# Point mutations in a minibinder against an HTH LytTR-type domain

The target is an HTH LytTR-type domain-containing protein from Bacillota.

Target sequence: MKFKLIIDKTQEETVVATVHGRSRLTDELELLVQQHDGSDRVAAHTEDGMRMLPFSDIECVTVLDGKTYAITRSGDRCRLKLRLYELEAMLPASFIRINKSALANEAHLERFTASFNGAVDAVFRSGYREYVSRRCFAEIKRRYDNL

Starting binder sequence: MTIPQAEARLKTVQGEYKEIKKEIREALANPGTLPMALNIYLVYRIYFKEEKHSLRQLIREKRAQ

In silico complex, binder last:
């Protein structure tokens, strides 16, 4: 594969890969371009159609029945047609993993709470709750120990 | 979980419980402590207290068999 870089300030910035088929390399290139694109929002799907949802309006990203959802600052649930690992690569650093199926926006975290069975929940400003795994809670504590 | 395994874990949890209580005292004495940090420490204290209790109960039950 040959690499060619063209610097032209008059053109829209693009990455074009001419390949014989999809591979690990084309998947990695696609992720790099998505990460670099610097968007502050993501397409969200509702009953009324698609809208661009700002990352700052997202409290939590969660997976339910194999589908990825955003919980908004109002507590509403919107469908995201991206996988969790794709979102993890593009979301700002305020998004932290709280279990294997969820990312929490630290900017919208109100508190953590313990249940009587020893589970931990993240409580968001909307009142939405999401389970926090034991491993993730230990990692969150270490983050705050270093501040 | 065997009794020796539970006893080893209990000793670790007892140490963690002592440490988290110290961290809470230090956080309460420091006005610069982030409210979220104190919240996390208080949740951890509950967590370690419950695990300590469960391990003591498990050991007691296994020794009674």
């Amino acid at each position: 594969m040959k690499f060619k870089l063209i610097i032209d300030k008059t053109q829209e910035e693009t990455v074009v890969a001419t390949v014989h088929g999809r591979s690990r390399l084309t998947d990695e290139l696609e992720l790099l371009v998505q990460q670099h694109d610097g968007s502050d929002r993501v397409a969200a799907h509702t009953e009324d159609g698609m809208r661009m949802l700002p990352f700052s309006d997202i409290e939590c990203v969660t997976v339910l029945d194999g589908k990825t959802y955003a919980i908004t600052r109002s507590g509403d649930r919107c469908r995201l047609k991206l996988r969790l690992y794709e979102l993890e690569a593009m979301l700002p650093a305020s998004f932290i993993r709280i279990n294997k199926s969820a990312l929490a926006n630290e900017a919208h975290l109100e508190r953590f709470t313990a249940s009587f069975n020893g589970a931990v929940d993240a409580v968001f400003r909307s009142g939405y709750r999401e389970y926090v795994s034991r491993r993730c809670f230990a990692e969150i504590k270490r983050r705050y120990d270093n501040l | 979980m065997t009794i020796p395994q539970a006893e080893a874990r209990l000793k670790t949890v007892q140490g963690e419980y002592k440490e988290i209580k110290k961290e809470i005292r230090e956080a309460l004495a420091n006005p610069g402590t982030l409210p979220m940090a104190l919240n996390i420490y208080l949740v951890y204290r509950i967590y370690f207290k419950e695990e300590k209790h469960s391990l003591r109960q498990l050991i007691r039950e296994k020794r009674a068999q």

All structures and binding effects here are computed predictions, not measurements.

Candidate 1. The starting design is the first incumbent, the best design so far, on which each mutation is made. K11D reverses a charge in the binder's first helix, where K11 has no steady contact with the target. The mutation likely disfavors complex formation, by a large predicted margin. The variant cannot be placed reliably on the target, and the contacts do not explain the loss.

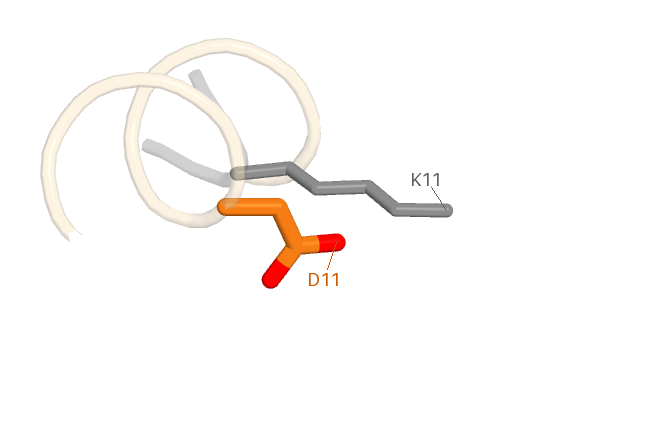
K11D is overlaid on the incumbent's pose, with the old side chain gray and the new one orange, and no target residue (blue in these close-ups) near enough to draw. The close-ups each come from a single predicted structure, whose polar contacts are dashed; the description keeps to bonds found in a majority of the models.

Candidate 2. N39F changes a residue in the binder's second helix that rests against target R111 and F112 and hydrogen-bonds to the F112 backbone. The predicted effect on binding is strongly unfavorable, and no dependable binding mode emerges. Phenylalanine is bulkier than asparagine and lacks its amide, so the backbone hydrogen bond is presumably lost.

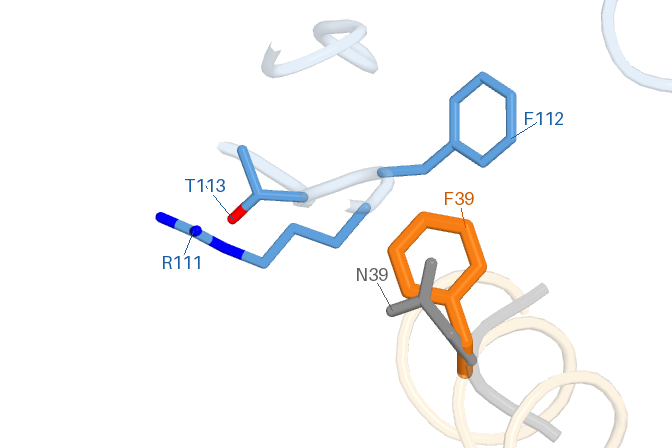
N39F is overlaid on the incumbent's pose beside target R111, F112 and T113.

Candidate 3. Binder Y41, in the second helix, lies against target K141 and hydrogen-bonds to target D145. Consider Y41D, which is expected to worsen binding greatly. Its new contacts are uncertain, but aspartate would put a negative charge near D145, making repulsion a plausible cause.

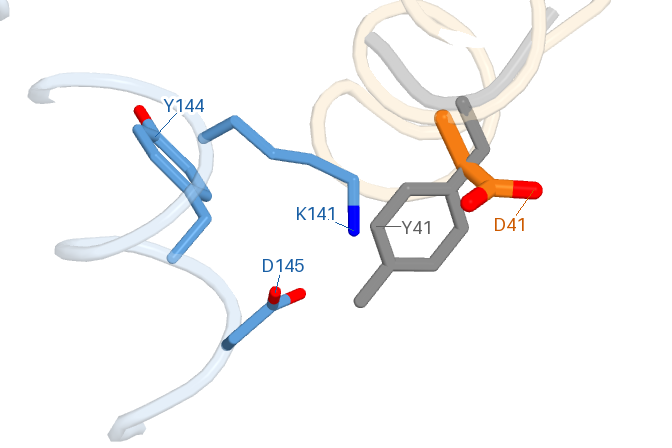
Y41D is shown with target K141, Y144 and D145.

Candidate 4. I59L exchanges one isomer for another late in the binder's second helix, where I59 makes no lasting target contact. Here's my read on the prediction: probably a large loss in affinity. The modelled complex is unreliable, and nothing in the contacts accounts for so large an effect from so mild a mutation.

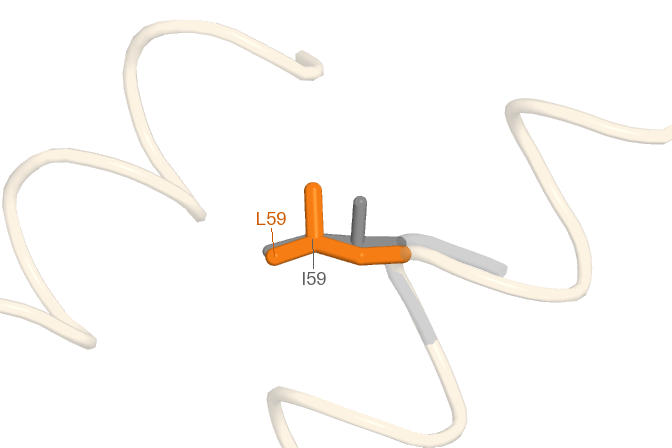
I59L is overlaid on the incumbent's pose, with no target residue close enough to draw.

Candidate 5. I40V shortens a side chain in the binder's second helix that nestles among target F112, F137, K141 and Y144. By the prediction, I40V likely disfavors complex formation, and the binder's placement becomes uncertain. Valine is still hydrophobic and branched, but with one less carbon it may underfill this largely aromatic patch.

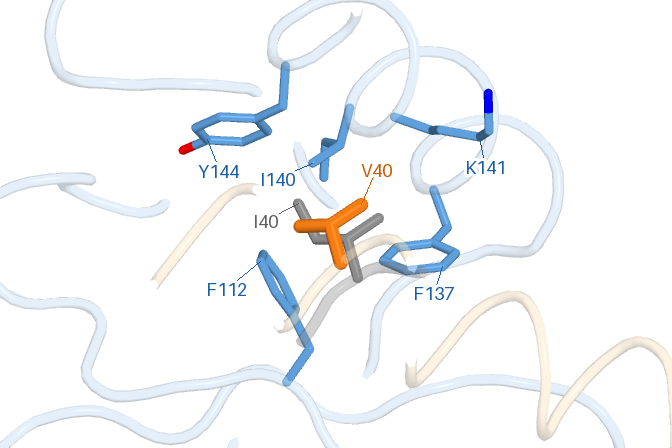
I40V is shown among target F112, F137, I140, K141 and Y144.

Candidate 6. N39R returns to the binder asparagine that touches target R111 and bonds to the backbone of target F112. Its computed effect on binding is very unfavorable, with no clear bound arrangement. Arginine can donate hydrogen bonds, but it is probably too long to reproduce this one, and it would bring a positive charge close to R111.

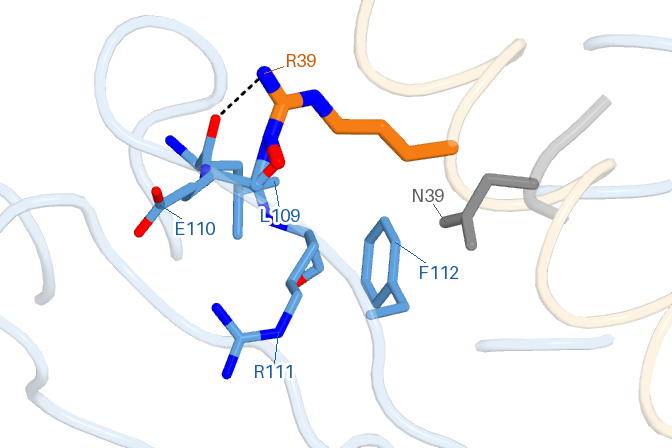
N39R is shown with target L109, E110, R111 and F112.

Candidate 7. Binder V43, one helical turn beyond I40, fits against target F112, T113, V120 and F137. Consider V43L, which is predicted to weaken binding sharply. No trustworthy contacts can be read for the variant. Leucine is longer and branches farther from the backbone, so it may crowd a space that suits valine.

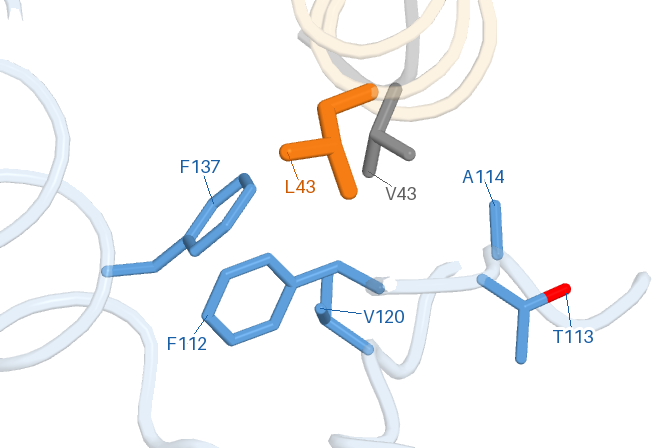
V43L is overlaid on the incumbent's pose among target F112, T113, A114, V120 and F137.

Candidate 8. V43F puts an aromatic ring at the same binder position, where valine meets the rings of target F112 and F137. My read on the computed result: probably a large drop in affinity. The binder finds no convincing position on the target. Taken with V43L, this suggests a size limit, since extra hydrophobic surface helps only where there is room to bury it.

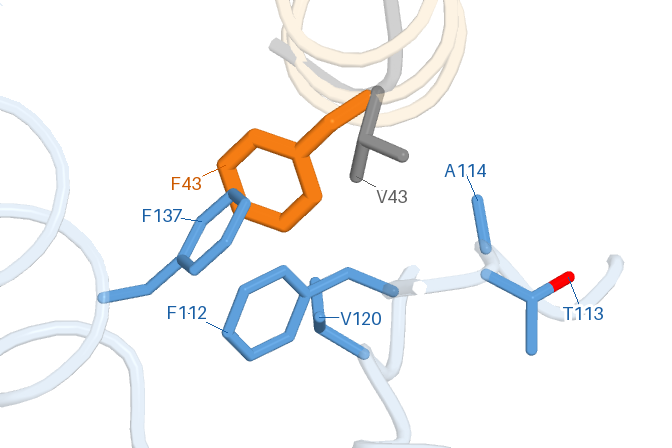
V43F is overlaid on the incumbent's pose among target F112, T113, A114, V120 and F137.

Candidate 9. Y41E substitutes glutamate for the binder tyrosine that contacts target K141 and D145. It likely disfavors complex formation, and the predicted penalty is large. The bound geometry is unresolved. Glutamate might in principle pair with K141, but the similar results for both acids suggest that D145 matters more at this position.

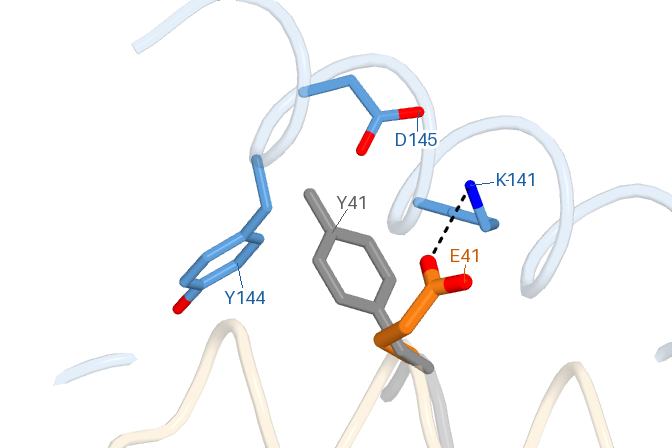
Y41E is shown with target K141, Y144 and D145.

Candidate 10. I20R alters a residue in the binder's first helix that only grazes target K141. The modelled effect on binding is strongly unfavorable, and the variant has no well-defined fit. So light a contact hardly explains the result. Arginine might repel K141 or disturb the packing between the binder's own helices.

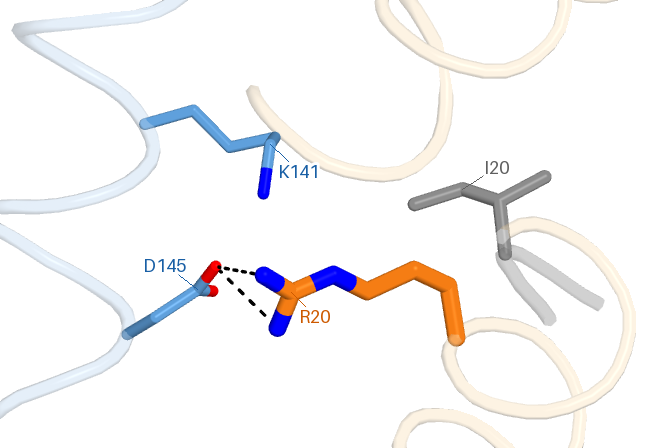
I20R is shown with target K141 and D145.

Candidate 11. Binder Y47, in the second helix, leans on target R134 and hydrogen-bonds to it. Consider Y47R, which is expected to make binding much worse. The new contacts cannot be assigned, though setting one positive side chain beside another is a likely source of trouble.

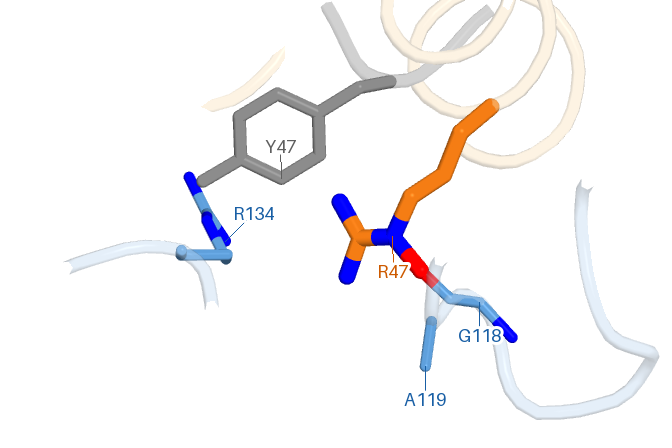
Y47R is shown with target G118, A119 and R134.

Candidate 12. I40S places a small polar residue where the binder's isoleucine meets target F112, F137, K141 and Y144. It is predicted to disfavor complex formation strongly, leaving no reliable model of the complex. The loss exceeds that of I40V, probably because serine gives up hydrophobic character as well as more volume.

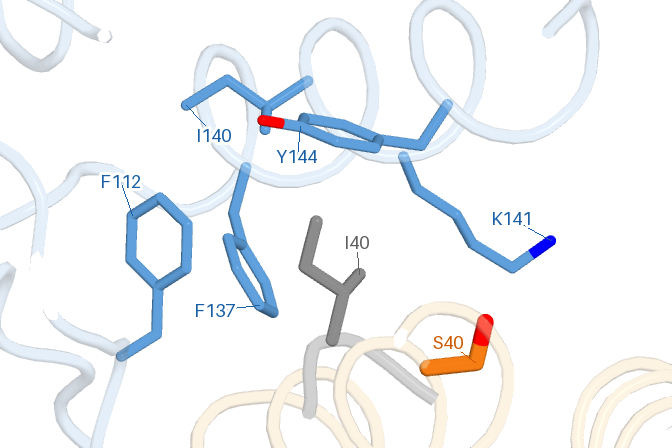
I40S is overlaid on the incumbent's pose among target F112, F137, I140, K141 and Y144.

Candidate 13. N39Y brings tyrosine to the binder position that adjoins target R111 and bonds to the target backbone at F112. The predicted effect on binding is highly unfavorable, and where the binder sits is unclear. Phenylalanine, arginine and tyrosine differ in chemistry but are all large, which suggests that this site depends on a short polar group at the right distance from the backbone.

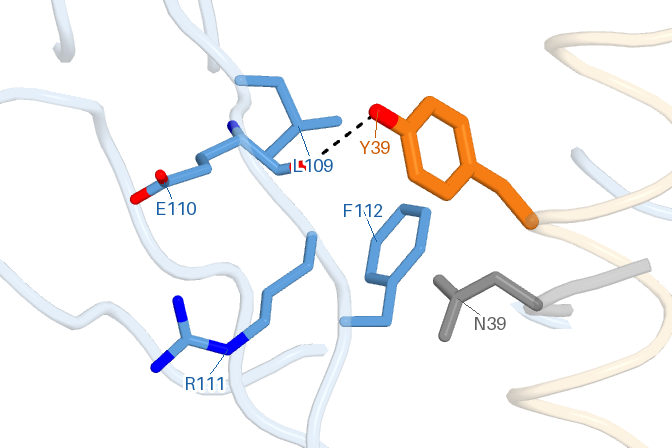
N39Y is shown with target L109, E110, R111 and F112.

Candidate 14. I40Y enlarges the binder residue seated among target F112, F137, K141 and Y144. Expect this mutation to worsen binding, though by less than the predicted loss for I40S. Its contacts remain uncertain. The ring may preserve some hydrophobic burial while matching the shape of the patch less well than isoleucine.

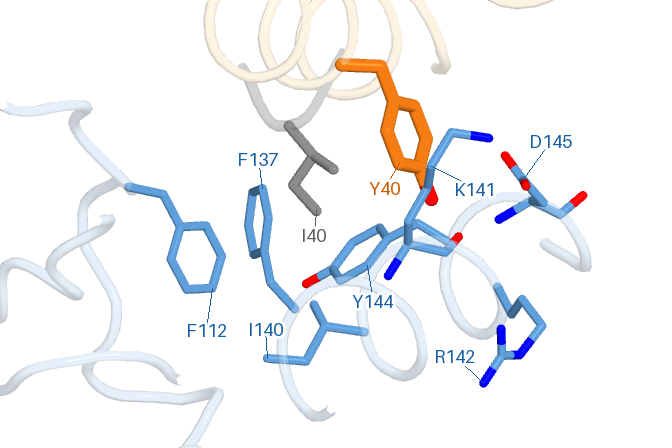
I40Y is overlaid on the incumbent's pose with target residues including F112, F137, K141 and Y144.

Candidate 15. Y47D puts an acid in place of the binder tyrosine that engages target R134. Here's my read on the prediction: probably a large loss in affinity, so the starting design remains the incumbent. There is no dependable structure to show a salt bridge with R134. Since both charges fare badly here, the position may need nonpolar bulk to cover nearby target A114, V120 and F137.

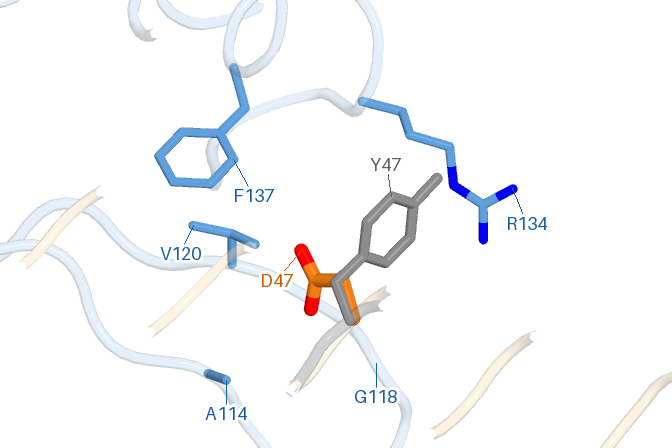
Y47D is overlaid on the incumbent's pose with target A114, G118, V120, R134 and F137.

Candidate 16. E50Q turns an acid into an amide in the binder's second helix, where E50 has no consistent target contact. The mutation likely favors complex formation, with a large predicted gain, and this candidate becomes the incumbent. Q50 brushes target S115, F116 and G118, contacts too light to explain the gain alone. One possibility is that a neutral amide is easier than a charged carboxylate to draw out of water at the edge of the interface.

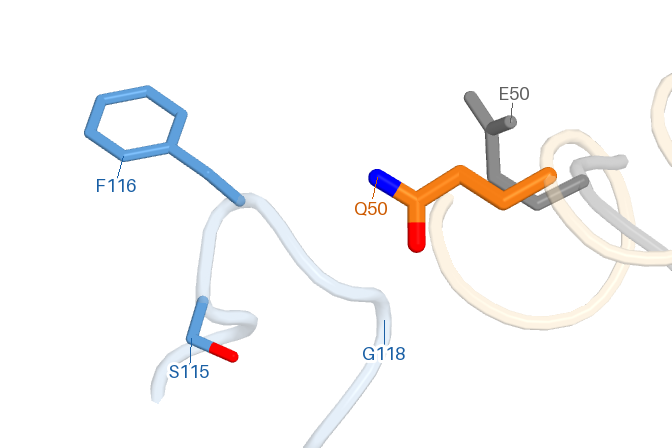
E50Q is shown with target S115, F116 and G118.

Candidate 17. With E50Q carried forward, Y41K replaces the binder tyrosine that rests on target K141 and hydrogen-bonds to target D145. The computed effect on binding is favorable, and the mutation joins the incumbent. Binder K41 forms a salt bridge with D145, although it also lies near the like charge of K141. The attraction appears to outweigh the repulsion, which fits the earlier losses with aspartate and glutamate.

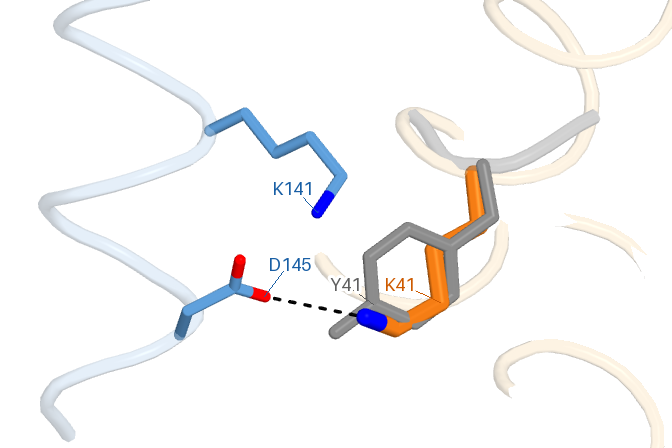
Y41K is shown with target K141 and D145.

Candidate 18. Binder M36, near the start of the second helix, contacts target L109, R111, F112 and Y144. Consider M36Y, which is predicted to worsen binding greatly and is not kept. Y36 still touches L109, F112 and Y144 but loses R111, while binder L34 and A37 both lose their packing against Y144. Farther along, binder Q50 gains a hydrogen bond to the backbone of target S115. The rigid ring may displace its neighbors where flexible methionine fits among them, a cost the new bond apparently cannot repay.

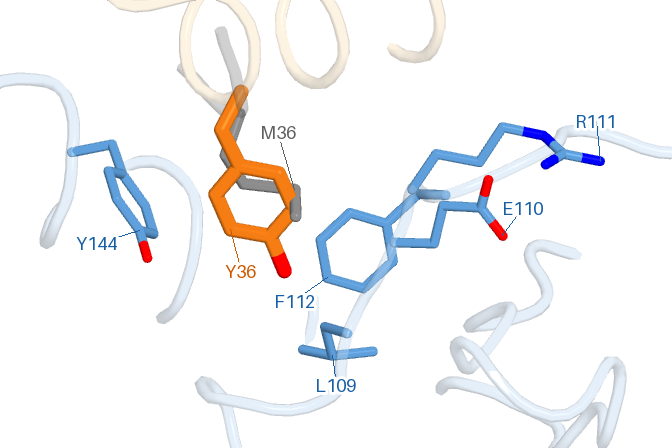
M36Y is shown with target L109, E110, R111, F112 and Y144.

Candidate 19. On the incumbent carrying E50Q and Y41K, Y47L replaces the binder tyrosine that touches and hydrogen-bonds to target R134. My read on the modelled outcome: probably a gain in affinity, making this the new incumbent. L47 gives up the hydrogen bond but stays against R134 and adds packing with target A114, G118, V120 and F137. Binder Q50 also gains a hydrogen bond to the target S115 backbone. The broader nonpolar contact seems to be worth more than the tyrosine's bond, consistent with the poor showing of charged residues here.

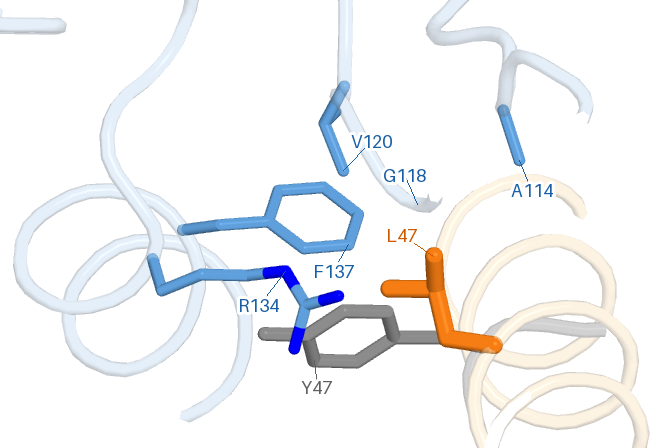
Y47L is shown with target A114, G118, V120, R134 and F137.

The best design overall is candidate 19, which carries Y41K, Y47L and E50Q. It is predicted to bind far better than the starting design, and its interface is modelled with confidence.

Final binder sequence: MTIPQAEARLKTVQGEYKEIKKEIREALANPGTLPMALNIKLVYRILFKQEKHSLRQLIREKRAQ

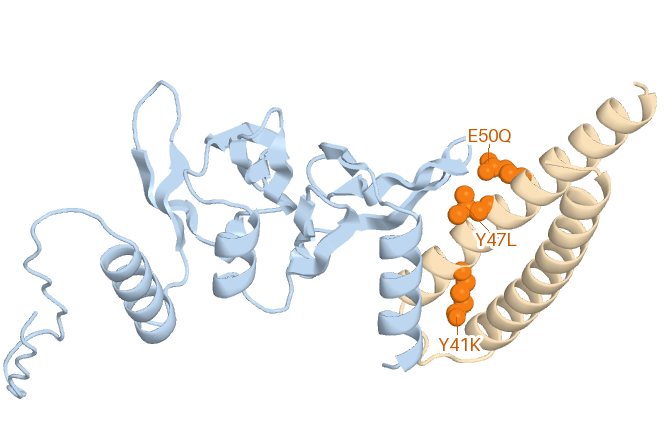
The final complex is shown with the target pale blue, the binder pale orange and the side chains changed by Y41K, Y47L and E50Q as orange spheres.

Against this target, the predictions favor a helix that lays well-fitted, nonaromatic hydrophobic side chains across target F112, V120, F137 and Y144. On the binder, that means flexible methionine at 36, isoleucine at 40, compact valine at 43 and leucine at 47. Around this core they favor a short amide at binder 39 for the target F112 backbone, a positive charge at binder 41 for target D145, and a neutral amide at binder 50 for the target S115 backbone. Binder E23, L34, A37, Y44 and I46 also contact the target, but their preferences are untested.

The predictions argue against large side chains at binder positions 39 and 43, tyrosine at 36, shrinking or enlarging the residue at 40, acids at 41 and 50, and either charge at 47. They also disfavor K11D, I20R and I59L, so a binder position with little or no target contact is not necessarily free to change.